# Substitutions in a minibinder against a cupin protein

The target is a cupin type-2 domain-containing protein from Actinomycetes, possibly a single domain of it. Its binding site combines a helical patch of hydrophobic and charged side chains with loops rich in acidic residues.

Target sequence: MEALPDALVVPPGEAAMTSLSDGAFELLADGGAVSASRLTLDTGVDGAPPHHHKRSHEVFYILGGTMLFRLGNTLTTLGKGGFVIIPPGLPHVFGAAEGEVADVYVVLSPGLERFGYFERLAAISRGEAEFESLIPQQDLYDVHFEDIPDWRVAP

Starting minibinder, 93 residues: RLLEATPAILRAVARAYAAQVRRRGVRPAPPRVVEYRRATVEGWTVRKFRVRDADGLSALLIGLERAEDAPPDRPSPRTNWFLYFDDPSKLRR

Backbone model:
Amino acid sequence: MEALPDALVVPPGEAAMTSLSDGAFELLADGGAVSASRLTLDTGVDGAPPHHHKRSHEVFYILGGTMLFRLGNTLTTLGKGGFVIIPPGLPHVFGAAEGEVADVYVVLSPGLERFGYFERLAAISRGEAEFESLIPQQDLYDVHFEDIPDWRVAP
Amino acid sequence: RLLEATPAILRAVARAYAAQVRRRGVRPAPPRVVEYRRATVEGWTVRKFRVRDADGLSALLIGLERAEDAPPDRPSPRTNWFLYFDDPSKLRR
Repeated sequence: MEALPDALVVPPGEAAMTSLSDGAFELLADGGAVSASRLTLDTGVDGAPPHHHKRSHEVFYILGGTMLFRLGNTLTTLGKGGFVIIPPGLPHVFGAAEGEVADVYVVLSPGLERFGYFERLAAISRGEAEFESLIPQQDLYDVHFEDIPDWRVAP
Repeated sequence: RLLEATPAILRAVARAYAAQVRRRGVRPAPPRVVEYRRATVEGWTVRKFRVRDADGLSALLIGLERAEDAPPDRPSPRTNWFLYFDDPSKLRR
């Protein structure tokens, strides 16, 4: 008979961390069917470059503060308790709203190699890696950059 | 060579500095902005700048733009900007 699968349990304060210059990722679950992380952003800080996923749905649950999202051509703000699911193919970008911090739970499904992406982005923010190193890895991480200048301004 | 800040660069820097400017209550002199790295990979041009102000604040500024839009002497108006401070402890107030 098959052995039961194991649950992943990460008690408070035990998640691995990687620092951005103005925020942090708490790395909760990696790989396979699901990746999960908690992202904290200082006042008005952007969370990611504009992008889309070809494979993964991306889920946000706002734990605190206020997020600004651009989802396709729609700008949306969400406070604590807000929920967003972003399907593959939809260009999106997000950050802490102007004058606000943000604290969000982020899930991607499938998870793929997402901790590798988050750790590389953090290293880039610290000057320890080059942003252009991500460009050949867009398929690996399923993060495909978009050209959306001035994304915080309504189209 | 030292590049003079364009309006686009100044807007990107101002957004990133917004909380610091409000907290200080003093309008800083324009920062010095120096491009020191440029790479083009798979249709994207990435520019990297060092930003310094008179108060000793130092930051990494990255511009990401389509290679077809990248003029040789200045960033395109369509550039996406990312600013990362070297010492974020100066910004945690």

The binder lays its strands across target F131 and I135, with basic side chains reaching target E130, E132 and D147. All structures and binding effects here are computed predictions, not measurements. Each mutant is made from, and compared with, the template, meaning the best design so far.

## Mutant 1: R92N

Per the model, R92N probably does not alter affinity for the target. Binder R92, in helix 2, only grazes target D42, and asparagine finds no lasting partner. The arginine seems too peripheral for its charge to matter. The template stays.

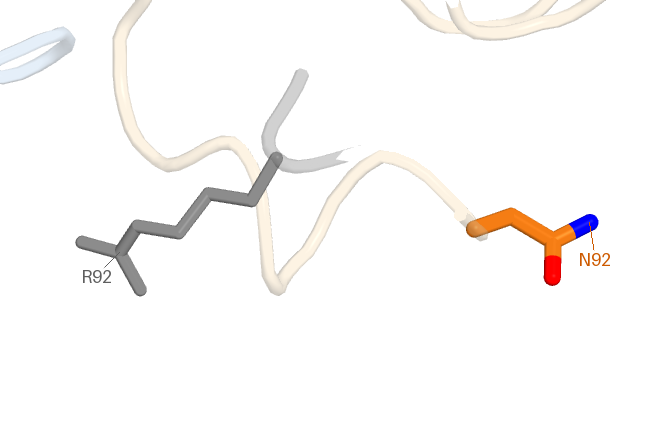
R92N, with the old binder overlaid on the new pose, the old side chain gray and the new orange; target residues, blue in other close-ups, are too distant to draw. Throughout, dashed lines are the polar contacts of just the one model drawn; only those that persist from model to model count as bonds in the text.

## Mutant 2: L64F

Under L64F, the interface is predicted to become neither stronger nor weaker. Binder L64, in strand 3, rests against target F131. Phenylalanine keeps that contact and also reaches target P49, but the extra hydrophobic contact brings no evident gain, so leucine stays.

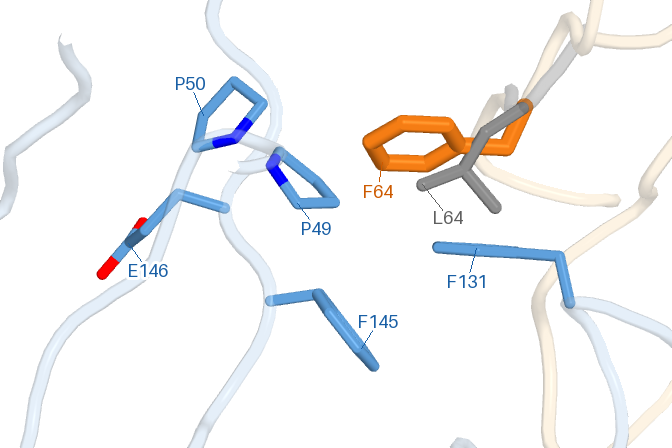
L64F beside target P49, F131 and F145.

## Mutant 3: W44Y/L60I/L83M/L91A

Assuming the binder acquires W44Y/L60I/L83M/L91A, the complex is expected to be less stable. In strand 2, binder W44 spans target I135, F145, E146 and D147, whereas the smaller tyrosine retains only I135. The three leucine positions lose their faint contacts, and binder R66 and R78 no longer lean on target D147 and P149. Reduced coverage of that loop is a plausible cause, although no substitution is isolated. None is kept.

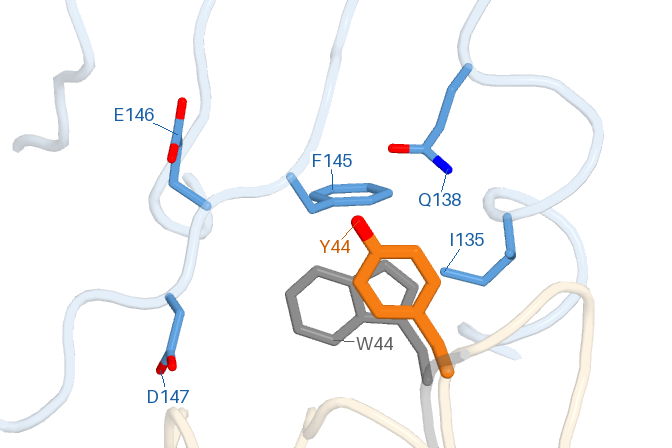
W44Y beside target I135, F145, E146 and D147.

## Mutant 4: R15Y/V41Y/W44I/N80I

R15Y/V41Y/W44I/N80I appears strongly detrimental to predicted binding. In the template, binder R15 lies against target R152, V41 and W44 flank target I135, and N80 skims the loop around target D147. The mutant cannot be placed reliably, so its contacts are unknown. Trading a broad indole for isoleucine may contribute, but the substitutions cannot be separated. The template stays.

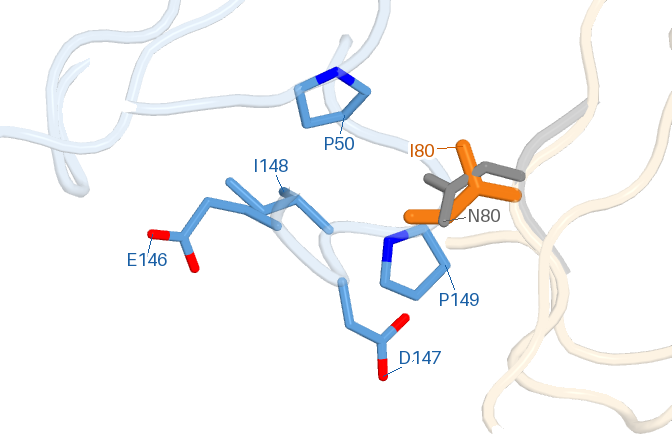
N80I, overlaid on the earlier pose, near target P50 and E146 to P149.

## Mutant 5: E42D/W44Y/F82W/Y84I

Per the model, E42D/W44Y/F82W/Y84I probably leaves affinity unchanged. This time binder Y44 touches both target I135 and F145 and hydrogen-bonds to the F145 backbone, while the shortened loop residue D42 draws back from target I135 and P136. In strand 4, position 82 trades target P49 for F131, and position 84 keeps target S125 but loses S21. Tyrosine at 44 is thus tolerated in this combination, which is not carried forward.

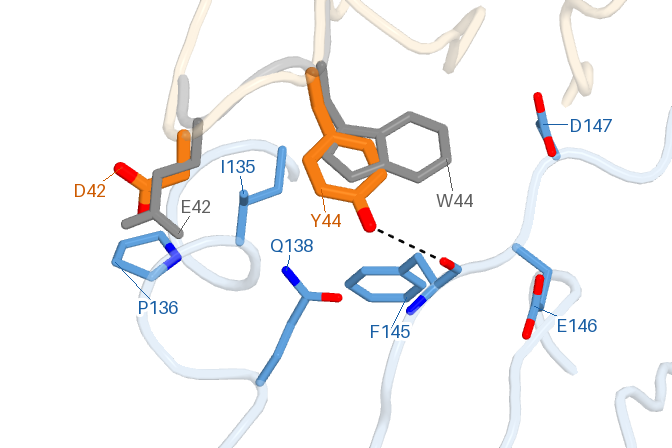
W44Y and E42D near target I135, P136 and F145.

## Mutant 6: L60H

Under L60H, the modelled interface is about as strong as before. Binder L60, in strand 3, brushes target I124, S125 and G127, while histidine makes no persistent contact. Elsewhere, binder R66 gains a backbone hydrogen bond to target D147 and binder F82 leaves target P49, changes that may offset each other. Leucine stays.

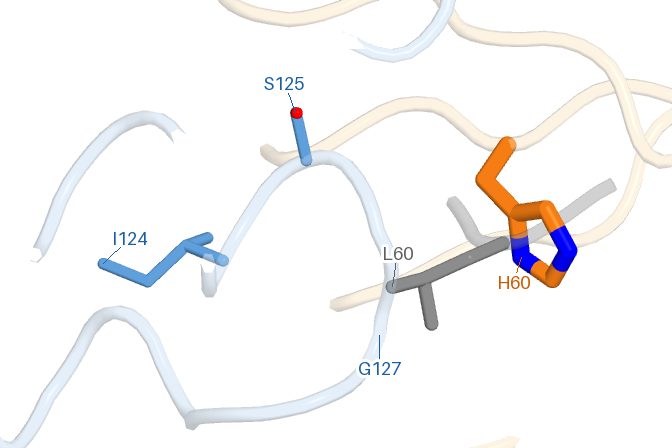
L60H near target I124, S125 and G127.

## Mutant 7: V41W/V46Q/R66K/P88H

With V41W/V46Q/R66K/P88H, the complex is expected to be as stable as before. Binder position 46 exchanges nonpolar contact with target F131 and E132 for hydrogen bonds to E130 and the F131 backbone. Binder H88 hydrogen-bonds to target D42, W41 still covers target E132 and I135, and K66 still meets target D147. However, binder R37 loses its salt bridge to target E130. New hydrogen bonds must repay the cost of displacing water, which may limit their value here. The template stays.

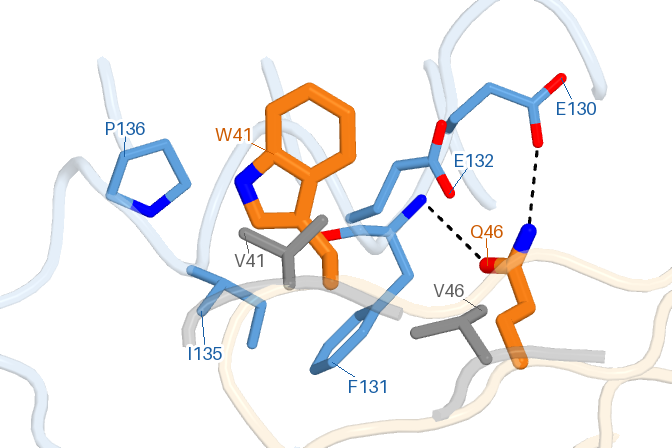
V41W and V46Q beside target E130, F131, E132 and I135.

## Mutant 8: E42G/F82M/F85L/D86L

E42G/F82M/F85L/D86L appears beneficial to predicted binding. Where binder F82 touches target P49, the flexible M82 bridges P49 and F131. Binder L85 stays against target D22 and adds a backbone hydrogen bond to S21. Loop residue L86 reaches target R126, whereas the aspartate has no regular partner, and G42 largely gives up target I135 and P136. In helix 1, binder R23 now meets target E98 and R152.

Better hydrophobic fit and the removal of two negative charges near an acidic target could both help, but no single substitution can take the credit. This mutant becomes the template.

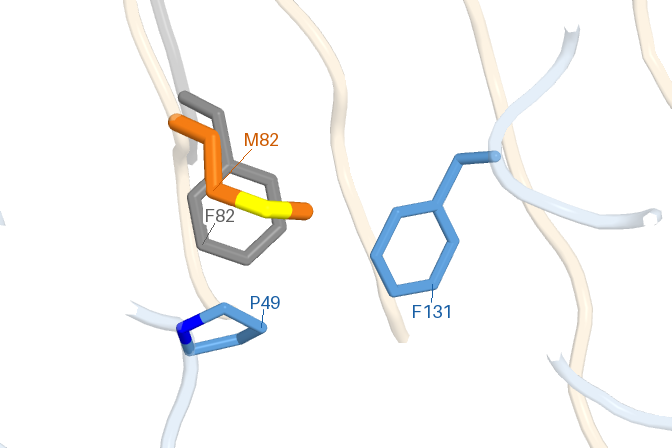
F82M beside target P49 and F131.

## Mutant 9: T6S/W44Y/G63N/L85F

Per the model, T6S/W44Y/G63N/L85F probably lowers affinity sharply. Binder Y44 keeps target I135 and hydrogen-bonds to the F145 backbone, but covers less of that loop, and binder R78 loses its salt bridge and hydrogen bond to target D147. Binder F85 still engages target S21 and D22. Positions 6 and 63 have no settled target contact, though a side chain replacing G63 might strain strand 3. Since mutant 5 tolerates Y44, tyrosine alone is an uncertain explanation. The template stays.

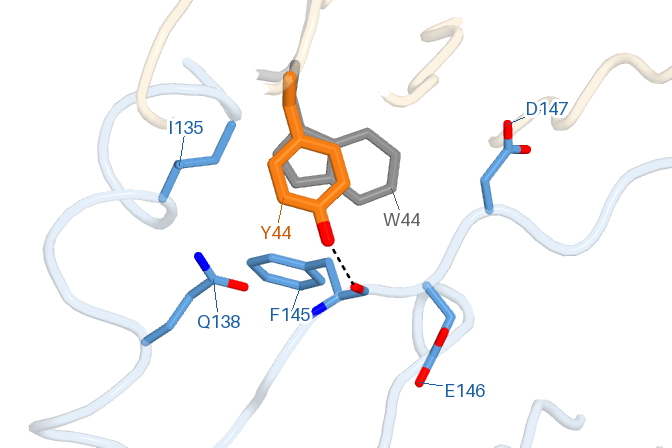
W44Y near target I135, F145 and D147.

## Mutant 10: L60S

Under L60S, the interface is predicted to become much weaker. Binder L60 only skims target I124 and G127, and serine loses even that. The binder also moves on the target, with R23 leaving target E98 and R152. Such faint direct contacts do not explain so large a loss. Because histidine is tolerated on the earlier template, bulk at 60 may support the binder's own structure. Leucine stays.

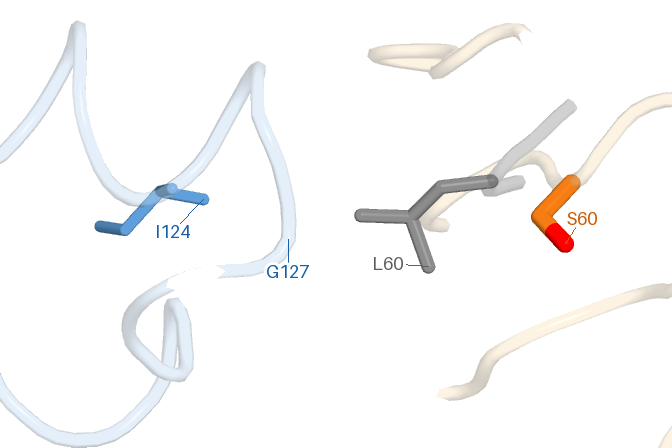
L60S near target I124 and G127.

## Mutant 11: R23W/R24L/L60I/Y84T

Assuming the binder acquires R23W/R24L/L60I/Y84T, the complex is expected to be far less stable. Helix 1 loses both the R23 contacts with target E98 and R152 and the R24 salt bridge to target D22. Binder T84 scarcely reaches target S125, I60 has no lasting partner, and the binder settles differently. Removing positive charge beside acidic loops is one likely contributor. The template stays.

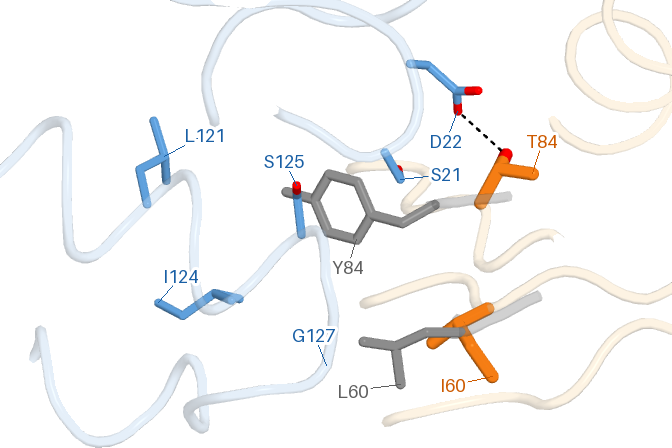
Y84T and L60I near target S21, D22, I124 and S125.

## Mutant 12: M82W

M82W appears highly detrimental to modelled binding. Tryptophan keeps methionine's contacts with target P49 and F131 and adds D46, A48 and L121, yet binder R23 parts from target E98 and R152. The rigid ring may fit only at a cost to neighboring contacts. Mutant 5 accommodates W82 among different residues, including a smaller I84, so the penalty seems to depend on context. Methionine stays.

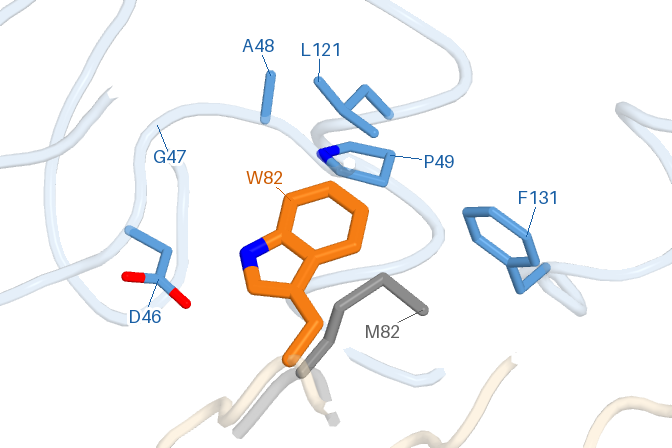
M82W among target D46, A48, P49, L121 and F131.

## Mutant 13: V41W/V46K/K48D/R78T

Per the model, V41W/V46K/K48D/R78T probably lowers affinity greatly. In the template, binder K48 forms salt bridges with target E130 and E132, R78 pairs with target D147, and V46 lies against target F131. No trustworthy arrangement emerges for the mutant. Plausibly, aspartate at 48 repels the glutamates, threonine cannot replace the salt bridge, and lysine suits the aromatic patch poorly. The template stays.

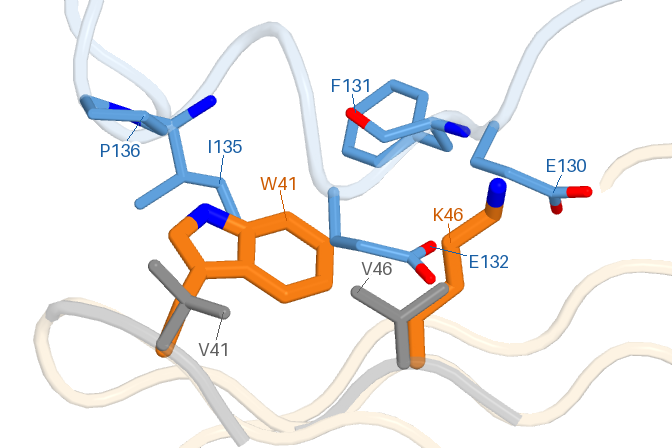
V41W and V46K, overlaid on the earlier pose, near target F131, E132 and I135.

## Mutant 14: L64F/W81K/L83V/Y84F

Under L64F/W81K/L83V/Y84F, the computed interface becomes much weaker. Binder F64 adds target P49, F84 keeps target S125, and K81 and V83 merely graze target D46. Nevertheless, the binder shifts and its R23 loses target E98 and R152. L64F alone is neutral on the earlier template, which points tentatively to the strand 4 substitutions, though their direct contacts explain little. None is kept.

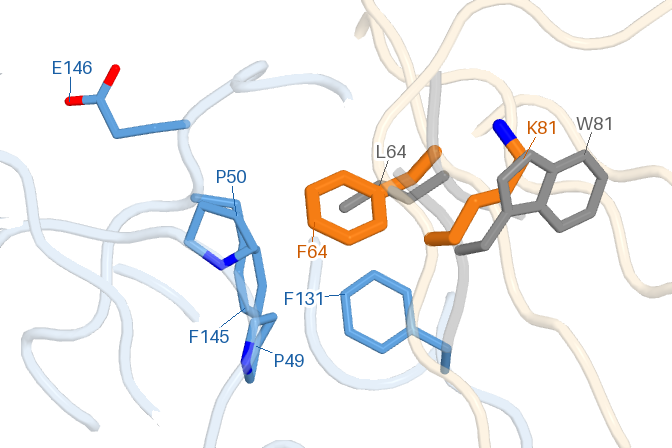
L64F and W81K with target P49, F131 and F145.

## Mutant 15: R23Q/A39T/L60E/R78H

With R23Q/A39T/L60E/R78H, the complex is predicted to be far less stable. Binder T39 gains a hydrogen bond to target E132, but Q23 loses target E98 and R152, and H78 lacks arginine's salt bridge and hydrogen bond to target D147. Binder E60 finds no partner, and R24 loses its salt bridge to target D22. Together, these substitutions make the binder more negative, which probably suits this acidic site badly. The template stays.

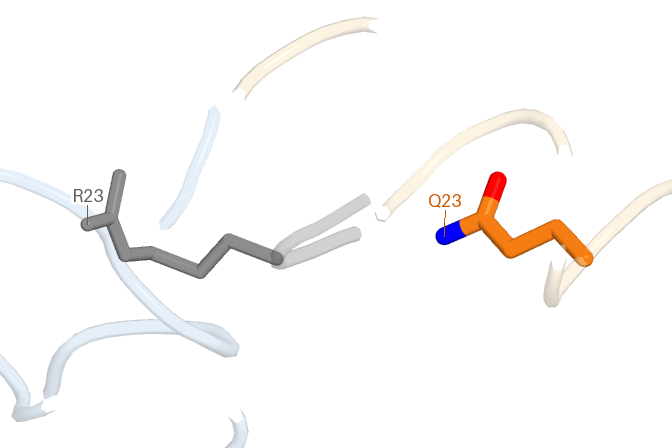
R23Q, with the old binder overlaid on the new pose and no target residue near enough to draw.

## Mutant 16: D69I

D69I appears beneficial to predicted binding. Binder D69 sits in a loop close to target D147, bringing two negative charges together. Isoleucine hardly touches that residue, so the gain probably comes from relieved repulsion more than from new hydrophobic contact. This mutant becomes the template.

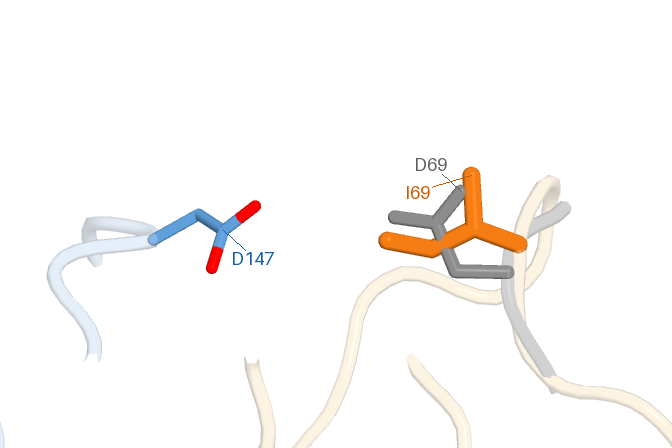
D69I beside target D147.

## Mutant 17: T6S/G42E/L64I/Y84F

Per the model, T6S/G42E/L64I/Y84F probably causes a large drop in affinity. Binder E42 regains target I135 and P136, I64 keeps target F131 and F145, F84 keeps target S125, and S6 remains without a partner. These contacts do not explain the loss. The restored negative charge, altered branching at 64 and missing hydroxyl at 84 are all candidates. The template stays.

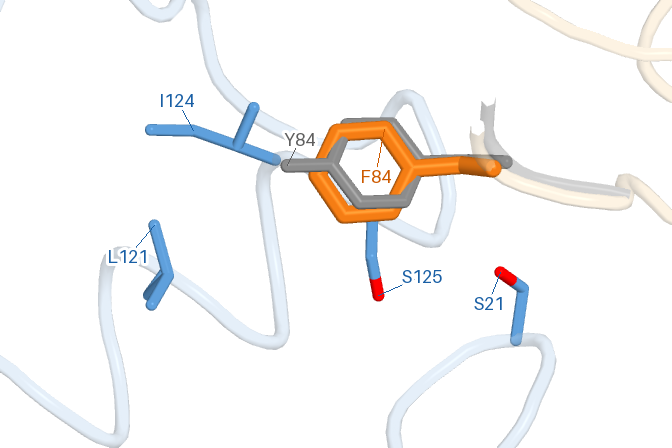
Y84F near target S21, L121, I124 and S125.

## Mutant 18: N80V

Under N80V, the interface is expected to become neither stronger nor weaker. Binder N80, in strand 4, touches target P50 and hydrogen-bonds to the I148 backbone. Valine gives up that bond but nestles against target P50, D147 and I148, while binder R66 gains a salt bridge to D147. The exchange seems even, and asparagine stays.

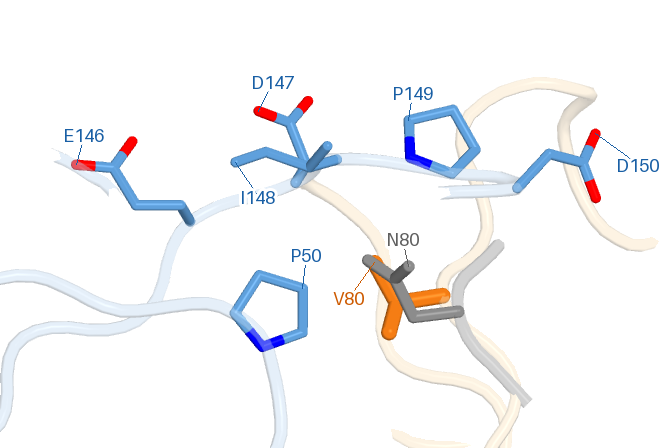
N80V beside target P50, D147 and I148.

## The final design

The best design overall is mutant 16, which carries E42G/D69I/F82M/F85L/D86L. It is predicted to bind far better than the start, and its interface is modelled with confidence.

Final sequence: RLLEATPAILRAVARAYAAQVRRRGVRPAPPRVVEYRRATVGGWTVRKFRVRDADGLSALLIGLERAEIAPPDRPSPRTNWMLYLLDPSKLRR

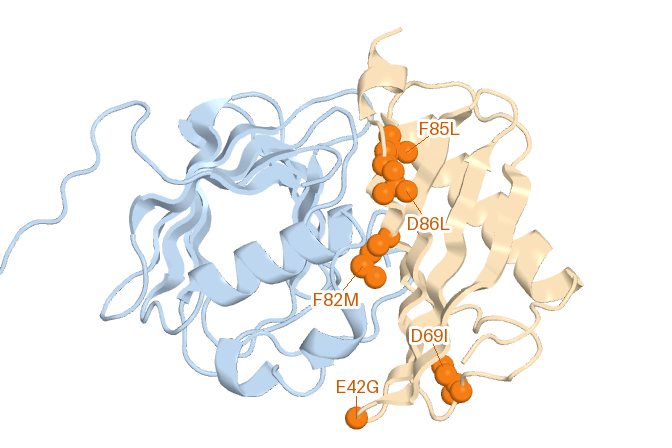
The final complex, with the target pale blue, the binder pale orange and side chains that differ from the start as orange spheres.

## What this target wants from a binder

The predictions favor a hydrophobic center. Binder V46, I62, L64 and M82 surround target F131, while V41 and the broad ring of W44 cover target I135. In the improved background, flexible methionine at 82 is preferred to tryptophan. Binder Y84 and L85 extend the interface to target S125, S21 and D22.

Around this center, they favor basic side chains: binder R37 and K48 for target E130 and E132, R78 for target D147, R24 for target D22, and R23 beside target E98. Support for these comes from modelled contacts and combined substitutions, so their individual weights are unknown.

The predictions argue against an acidic residue at binder position 69, against shrinking L60 to serine, and against combinations that strip away the basic rim. They also give no reason to add bulk merely to touch more of the target.